User: The target is the zinc-ribbon domain-containing protein from Ectothiorhodospira magna, and the binder is an antibody Fv.

Target sequence: MERCPNCRARVEGTDPCRRCGMALTLLVATQQTARNLTGQALEQLAQDRPQAARRLLTQAVALHRTPLNVRLLDWVTAMCPLAQTDAVVKGARAADAG

Starting design: VH: EVQLQQSGAELVKPGASVKLSCTASGFTESFYYFHWVKQRPEQGLEWIGRIIDYNGDIKYDPKFQGKATITADTSSNTAYLQLSSLTSEDTAVYYCARLFASGYWGQGTTLTVSS VL: DIVLTQSQKFMSTSVGDRVSVTCKASQNINILLAWYQQKPGQSPKALIYSASYRFSGVPDRFTGSGSGTDFTLTISNVQSEDLAEYFCQQEFSEPWTFGGGTKLEIK

This is the structural model for those sequences.
Amino acid sequence: MERCPNCRARVEGTDPCRRCGMALTLLVATQQTARNLTGQALEQLAQDRPQAARRLLTQAVALHRTPLNVRLLDWVTAMCPLAQTDAVVKGARAADAG
Amino acid sequence: EVQLQQSGAELVKPGASVKLSCTASGFTESFYYFHWVKQRPEQGLEWIGRIIDYNGDIKYDPKFQGKATITADTSSNTAYLQLSSLTSEDTAVYYCARLFASGYWGQGTTLTVSS
Amino acid sequence: DIVLTQSQKFMSTSVGDRVSVTCKASQNINILLAWYQQKPGQSPKALIYSASYRFSGVPDRFTGSGSGTDFTLTISNVQSEDLAEYFCQQEFSEPWTFGGGTKLEIK
Repeated sequence: MERCPNCRARVEGTDPCRRCGMALTLLVATQQTARNLTGQALEQLAQDRPQAARRLLTQAVALHRTPLNVRLLDWVTAMCPLAQTDAVVKGARAADAG
Repeated sequence: EVQLQQSGAELVKPGASVKLSCTASGFTESFYYFHWVKQRPEQGLEWIGRIIDYNGDIKYDPKFQGKATITADTSSNTAYLQLSSLTSEDTAVYYCARLFASGYWGQGTTLTVSS
Repeated sequence: DIVLTQSQKFMSTSVGDRVSVTCKASQNINILLAWYQQKPGQSPKALIYSASYRFSGVPDRFTGSGSGTDFTLTISNVQSEDLAEYFCQQEFSEPWTFGGGTKLEIK
């Protein structure tokens, strides 16, 4: 994050935002957690564990939607059965191509 | 250990049909998906299509619609590629694979279509 | 269809060198690109997935980079056993497509 989402001031590594006081640590940590979960999902796919990858990608998208993690979740959801898969698959497929 | 074992080489005449097989073993998940890829020396690698075992969902590259038929037998973890109306253009090595982020390939099956 | 272009069909190098194989996609595919090695008489072997992640057992002298449309496989400290053809493959949308390949010769 280069700029505060509330006031558009440069962040410059400060928390809260020095201009408007927005708490940025939680936002940055949440985005980092989503990136880590996406990476772990890619590792699970490489180990032929697409159901585990789907669970990780579902968590990653819930924390921070990115074009990559949404597309990965859509693809993996199409590959994997769930106990109540029709509702989950439709929800993931309806997600925008972000 | 994950393995994709393909059927042996085939020599067939033009106009015939052939059915190639690929058996998967050693996968830890309860479902399988299979891609088929054609390789000719001057043409490189061409994706034919894939089947998702658990729901039978099939997708073909349009270039192979009508030429190729992909099926699977979940009880034996085996996928099949049937090629119809064979011509010399069908002479190639055919691979089964698990592509997207998995990277497993069978040993290939050489098909020769000759008079 | 997404076209992958490997502009150099042949490359020649020496043991110990660094070489780069390039792949250009006809549209943005994010990081969804894989690299394969095929040695003479063998089936393809996976090297890299998602642009930069190495498969297990792949030596760390193989590195992938890039995103969007421009991707590179770099082989540092080339070894004689790296004599092979190298293909890129996009994992963005079906139909899956492959680059035309780059044959690496070792002097």

How does this design sit on the target?

Expert: All structures and outcomes here are computed predictions, not measurements. H: and L: mark the binder's heavy and light chains, each numbered sequentially; target residues have no prefix.

In CDR-H3, H:Phe100 rests against Leu72 and Trp75, while H:Arg98 forms a salt bridge with Asp48. Aromatic residues of the other heavy-chain loops cover Pro50 and the stretch from Ala78 to Pro81. The light chain meets helical residues Leu42, Ala46, Leu68 and Arg71.

User: After H:Phe100His/L:Phe55Val/L:Phe92Gly, does the binder attach better?

Expert: No, it is predicted to attach less well. The original rings touch Leu72 and Trp75 (H:Phe100), Ala46 (L:Phe55) and Arg71 (L:Phe92). Smaller or more polar replacements plausibly sacrifice that packing, but the variant cannot be placed reliably, and no single substitution can be blamed. The start remains the working design.

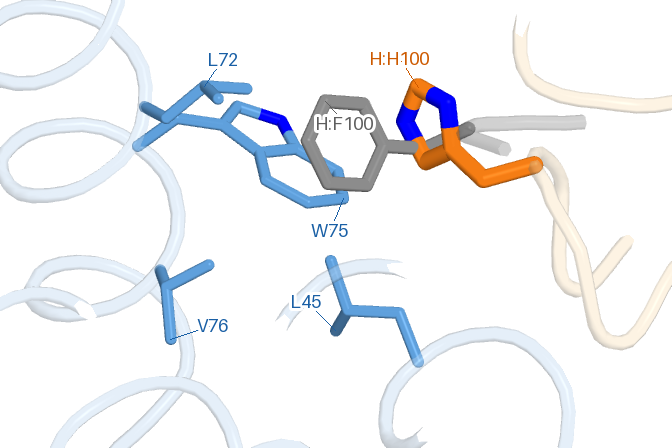
H:Phe100His near Leu45, Leu72, Trp75 and Val76, with the old side chain gray, the new one orange and target residues blue. In every panel, a dashed line is a polar contact in that particular model; the text goes by what most predictions agree on, which may be fewer bonds.

User: What outcome is expected for L:Ser50Tyr?

Expert: Binding is likely impaired, so serine stays. This small CDR-L2 residue lies against Leu42. A tyrosine ring may be too bulky there, although the variant has no dependable pose to confirm crowding.

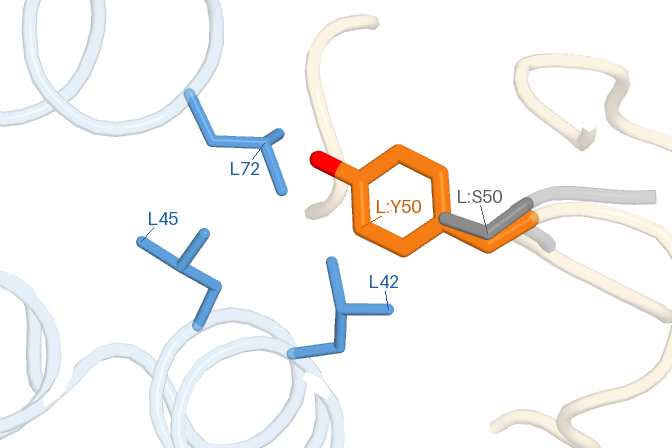
L:Ser50Tyr beside target Leu42, Leu45 and Leu72.

User: Is H:Thr28Ser/H:Tyr33Glu/L:Phe92Trp predicted to bind more strongly?

Expert: No, it is predicted to bind more weakly and is dropped. Beforehand, H:Thr28 grazes Asp48 and Arg49, H:Tyr33 rests on Met79, and L:Phe92 meets Arg71. The new contacts are uncertain. Trading a ring for a charge beside nonpolar Met79 could be costly, but that change is not isolated.

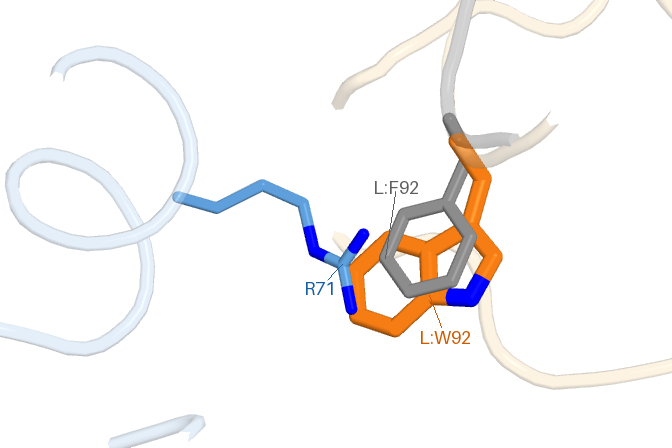
L:Phe92Trp by target Arg71, with the variant overlaid on the earlier pose.

User: Does H:Ala101Leu hurt or help?

Expert: Neither, in the prediction. Alanine touches Leu45 and shares a backbone hydrogen bond with Ala46. Leucine keeps Leu45 and reaches Leu42 but loses that bond, so the effects may cancel. Alanine stays.

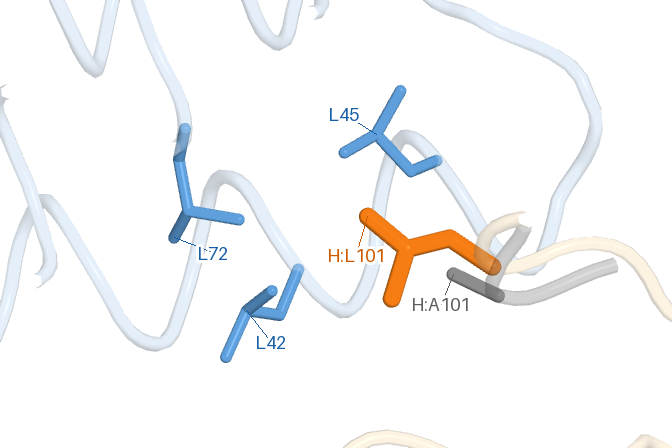
H:Ala101Leu among target Leu42, Leu45 and Leu72.

User: Could L:Glu91Ser weaken the interaction?

Expert: Unlikely; it is expected to strengthen it, and it enters the working design. Neither side chain at this CDR-L3 position contacts the target steadily. Elsewhere, H:Ser102 gains Asp48, L:Leu32 gains Leu72 and L:Tyr49 gains Glu43, while other contacts lapse, including the H:Ala101 backbone bond. Removing a larger, charged group may let the loops settle differently, an indirect effect.

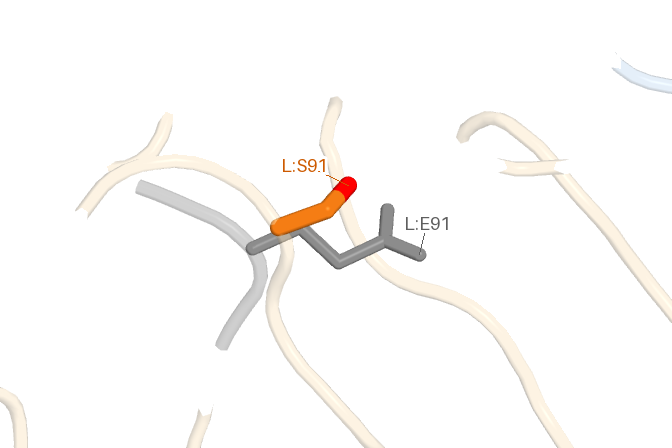
L:Glu91Ser, with no target residue near enough to draw.

User: My colleague thinks H:Ser30Gly/H:Ile52Phe/L:Tyr53Arg binds more poorly than the working design. Is that so?

Expert: No, modelled binding is stronger, and all three substitutions carry forward. H:Phe52 spans Ala78 and Met79, where isoleucine meets only Met79. L:Arg53 reaches Gly39, replacing a tyrosine that by now has no stable contact, while H:Gly30 gives up serine's contact with Pro50. Nearby, H:Tyr54 gains Met79 and recovers a hydrogen bond to the Ala78 backbone. Fuller coverage of this nonpolar patch may help, though the credit belongs to the set.

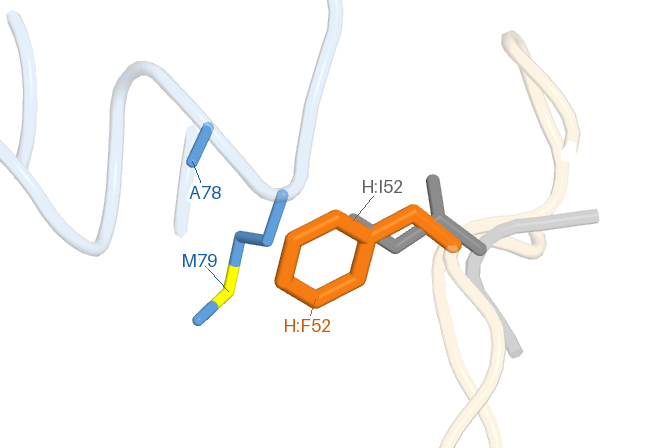
H:Ile52Phe beside target Ala78 and Met79.

User: Does the binder attach better after L:Arg53Ser/L:Phe92Arg?

Expert: No, it is predicted to attach far less well, and the pair is discarded. No trustworthy pose emerges. Serine may be too short to reach Gly39, and L:Arg92 would put a positive charge where a ring lies against the target's positive Arg71. Either could contribute.

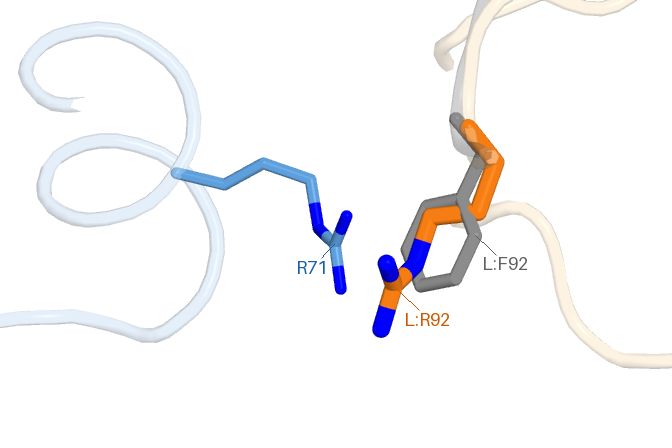
L:Phe92Arg by target Arg71, with the variant overlaid on the earlier pose.

User: What is the expected outcome of L:Glu94Leu?

Expert: Binding is likely much impaired, so glutamate stays. It lies against Trp75, whereas leucine makes no lasting contact despite being more hydrophobic. H:Glu29 also loses its hydrogen bond to the Ala52 backbone, and H:Tyr104 leaves Asp48, suggesting a shift across the interface.

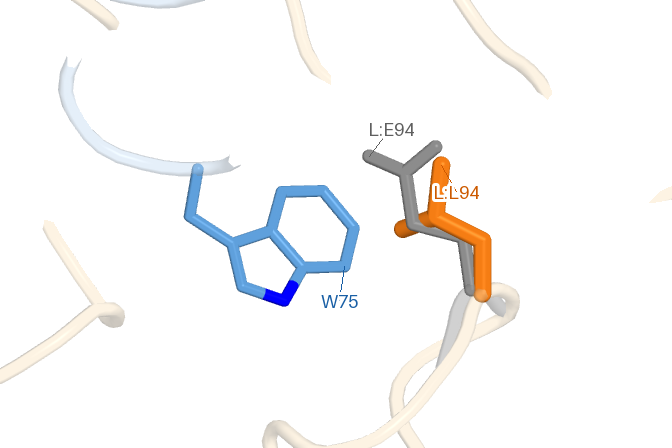
L:Glu94Leu near target Trp75, with the old binder overlaid on the new pose.

User: Is L:Asn30Ile/L:Glu94His predicted to bind more strongly?

Expert: No, computed binding is far weaker, and neither is kept. L:Ile30 adds Pro67 to asparagine's contact with Leu68, but L:His94 loses Trp75. The same heavy-chain contacts disappear as with L:Glu94Leu, and L:Phe55 leaves Ala46. The resemblance suggests that losing glutamate is again the problem.

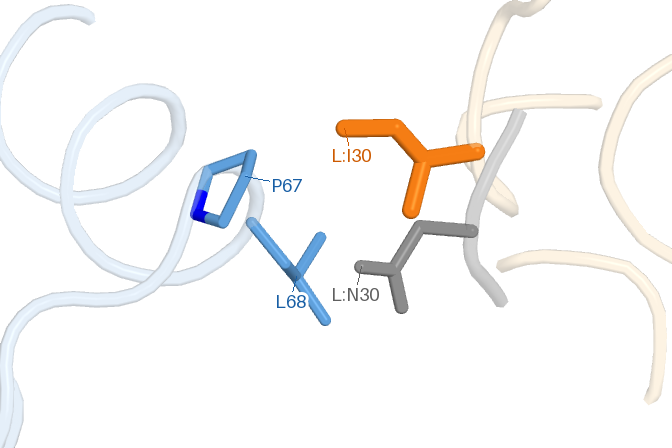
L:Asn30Ile beside target Pro67 and Leu68.

User: Does H:Phe100Gln hurt or help?

Expert: It hurts predicted binding greatly. Phenylalanine now nestles among Leu45, Leu72, Trp75 and Met79, a hydrophobic patch on the target's helices. Glutamine's polar amide is presumably a poor substitute for the ring, and the variant finds no convincing placement. Phenylalanine stays.

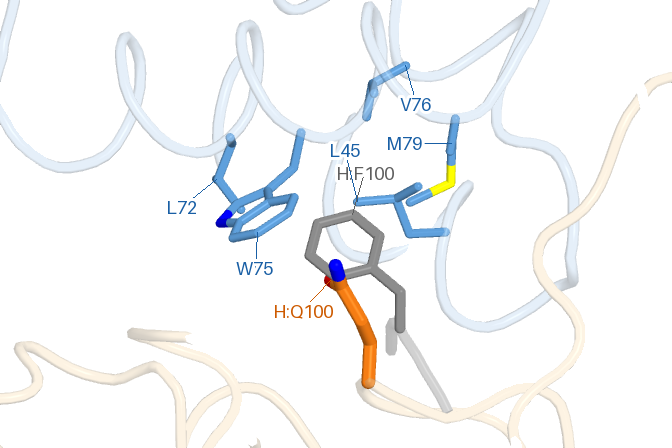
H:Phe100Gln among target Leu45, Leu72, Trp75 and Met79, with the variant overlaid on the earlier pose.

User: Could H:Tyr32Val weaken the interaction?

Expert: Unlikely; it is expected to stay similar. Neither residue holds a steady contact with the target, which may explain why this CDR-H1 ring is dispensable. The working design is unchanged.

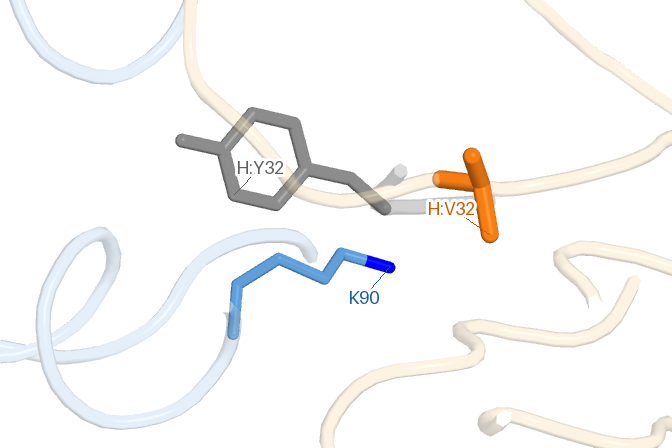
H:Tyr32Val with target Lys90, the old binder overlaid on the new pose.

User: Does H:Tyr54Asp/H:Arg98Tyr bind more poorly, as my colleague suspects?

Expert: Yes, far more poorly by prediction, so it is set aside. H:Tyr54 hydrogen-bonds to the Ala78 backbone and covers Met79, Cys80 and Pro81, a surface that a short, charged aspartate would struggle to match. Tyrosine, in turn, cannot reproduce the H:Arg98 salt bridge to Asp48. The variant's pose is unresolved, and the two effects cannot be separated.

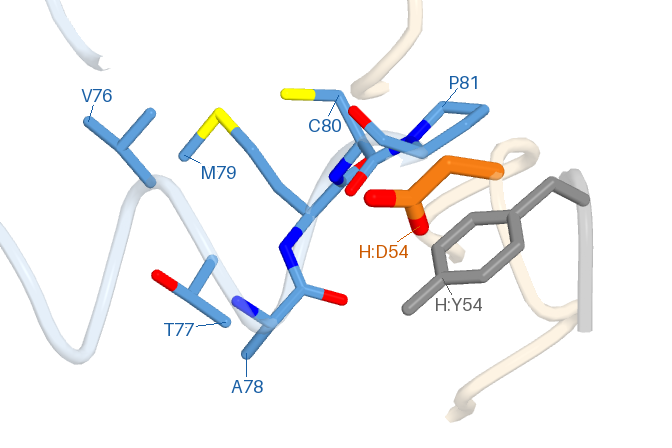
H:Tyr54Asp near target Ala78 through Pro81, with the variant overlaid on the earlier pose.

User: After H:Tyr32Ser/L:Phe92Trp, does the binder attach better?

Expert: Yes, it is predicted to attach better, and both join the working design. L:Trp92 preserves the packing and backbone hydrogen bond with Arg71 and extends to Pro67, while L:Leu32 regains Leu72. H:Ser32, like tyrosine, has no persistent contact. The broader indole ring may contribute, but neither substitution is tested alone. L:Phe92Trp also appears in the discarded variant containing H:Tyr33Glu, so a group's result need not apply to each member.

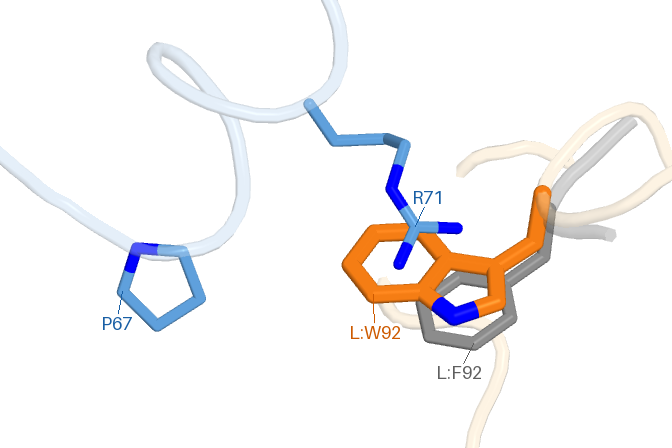
L:Phe92Trp beside target Pro67 and Arg71.

User: What outcome is expected for H:Thr28Pro?

Expert: Binding is likely comparable. Threonine only brushes Arg49, while proline sits against both Asp48 and Arg49. However, L:Tyr49 loses Glu43, possibly offsetting the closer fit. Threonine stays.

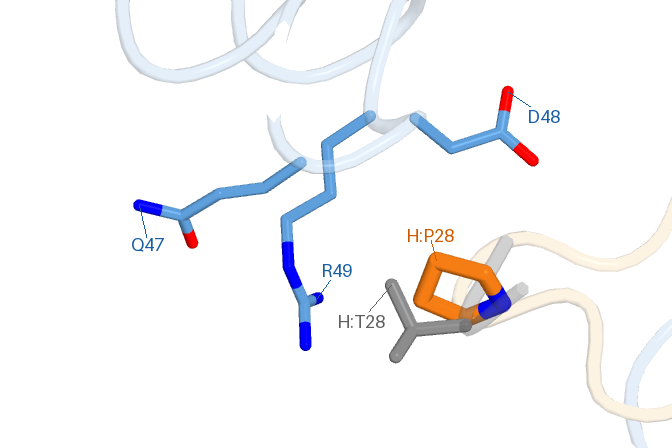
H:Thr28Pro near target Gln47, Asp48 and Arg49.

User: Is L:Tyr49Val/L:Phe55Asn/L:Ser91Gln predicted to bind more strongly?

Expert: No, predicted binding is comparable, and the variant is not adopted. L:Tyr49 covers Leu42, Glu43 and Ala46, whereas valine just skims Ala46. L:Asn55 loses phenylalanine's contact with Ala46, and L:Gln91, like serine, hardly reaches Trp75. L:Arg53 moves from Gly39 to Glu43. That may compensate, or these rings may simply contribute little.

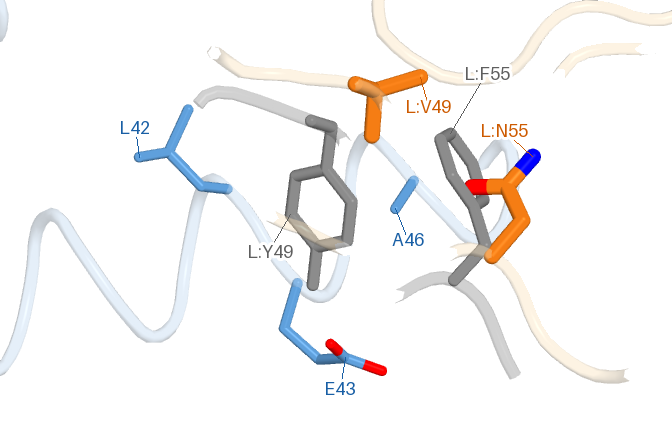
L:Tyr49Val/L:Phe55Asn beside target Leu42, Glu43 and Ala46.

User: Does H:Phe52Ile/H:Ala101Leu/L:Trp96Pro hurt or help?

Expert: Neither, as modelled, so the working design stands. H:Ile52 keeps Met79 but loses Ala78, and H:Tyr54 loses Met79 and its bond to Ala78. H:Leu101 meets Leu45 as alanine does, and L:Pro96 gives up a faint contact with Trp75. New hydrogen bonds involving backbone atoms, from L:Arg53 to Gly39 and L:Ser91 to Trp75, may balance the losses.

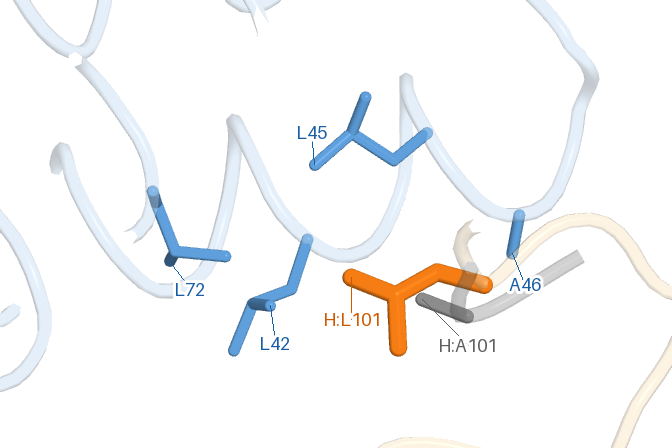
H:Ala101Leu among target Leu42, Leu45, Ala46 and Leu72.

User: Could H:Glu29Tyr/L:Ser50Leu/L:Trp92Tyr weaken the interaction?

Expert: Yes, it is expected to weaken it sharply and is rejected. H:Glu29 lies along Arg49, Pro50 and Gln51 and hydrogen-bonds to the backbone of Gln51 and Ala52, which tyrosine is unlikely to mimic. L:Leu50 adds bulk where serine grazes Leu42, and L:Tyr92 offers Pro67 and Arg71 a smaller ring. Without a reliable pose or separate variants, the cause remains open.

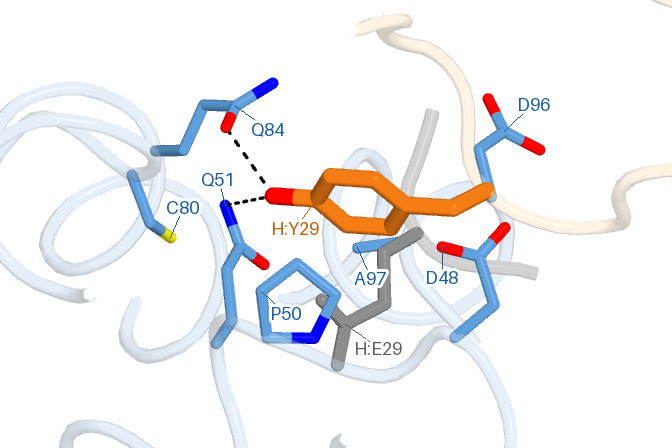
H:Glu29Tyr near target Asp48, Pro50, Gln51 and Cys80.

User: Which design is best overall?

Expert: The working design carrying H:Ser30Gly/H:Tyr32Ser/H:Ile52Phe and L:Tyr53Arg/L:Glu91Ser/L:Phe92Trp. It is predicted to bind far better than the start, with moderate confidence in its modelled interface.

Final design: VH: EVQLQQSGAELVKPGASVKLSCTASGFTEGFSYFHWVKQRPEQGLEWIGRIFDYNGDIKYDPKFQGKATITADTSSNTAYLQLSSLTSEDTAVYYCARLFASGYWGQGTTLTVSS VL: DIVLTQSQKFMSTSVGDRVSVTCKASQNINILLAWYQQKPGQSPKALIYSASRRFSGVPDRFTGSGSGTDFTLTISNVQSEDLAEYFCQQSWSEPWTFGGGTKLEIK

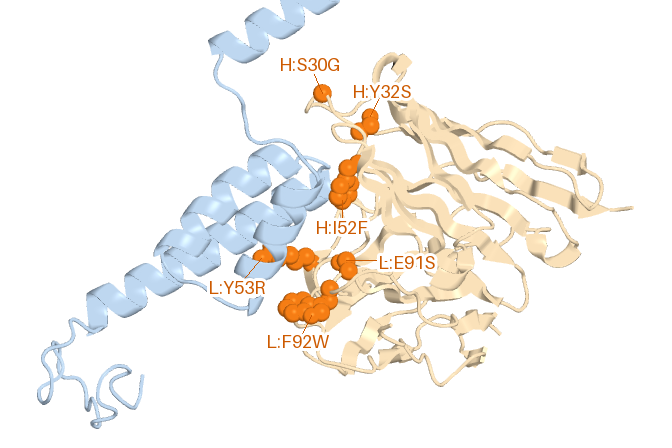
The final complex, with the target pale blue, the binder pale orange and side chains that differ from the start as orange spheres.

User: What does this target want from a binder?

Expert: On the evidence of single substitutions, the predictions favor a hydrophobic ring at H:Phe100 against Leu45, Trp75, Val76 and Met79, and glutamate at L:Glu94 beside Trp75. They also favor a small residue at L:Ser50, and neutral L:Ser91 over glutamate.

Grouped substitutions give less direct support to aromatics at H:Tyr33, H:Phe52 and H:Tyr54 around Met79, and to L:Trp92 against Pro67 and Arg71. The same holds for positive H:Arg98 opposite Asp48 and for H:Glu29 bonding to the Gln51 and Ala52 backbone.

The predictions discourage polar replacements for H:Phe100, leucine or histidine for L:Glu94, bulk at L:Ser50 and possibly positive charge beside Arg71. Added packing alone, as with H:Ala101Leu or H:Thr28Pro, brings no predicted gain, so judge each new contact alongside what the rest of the interface loses.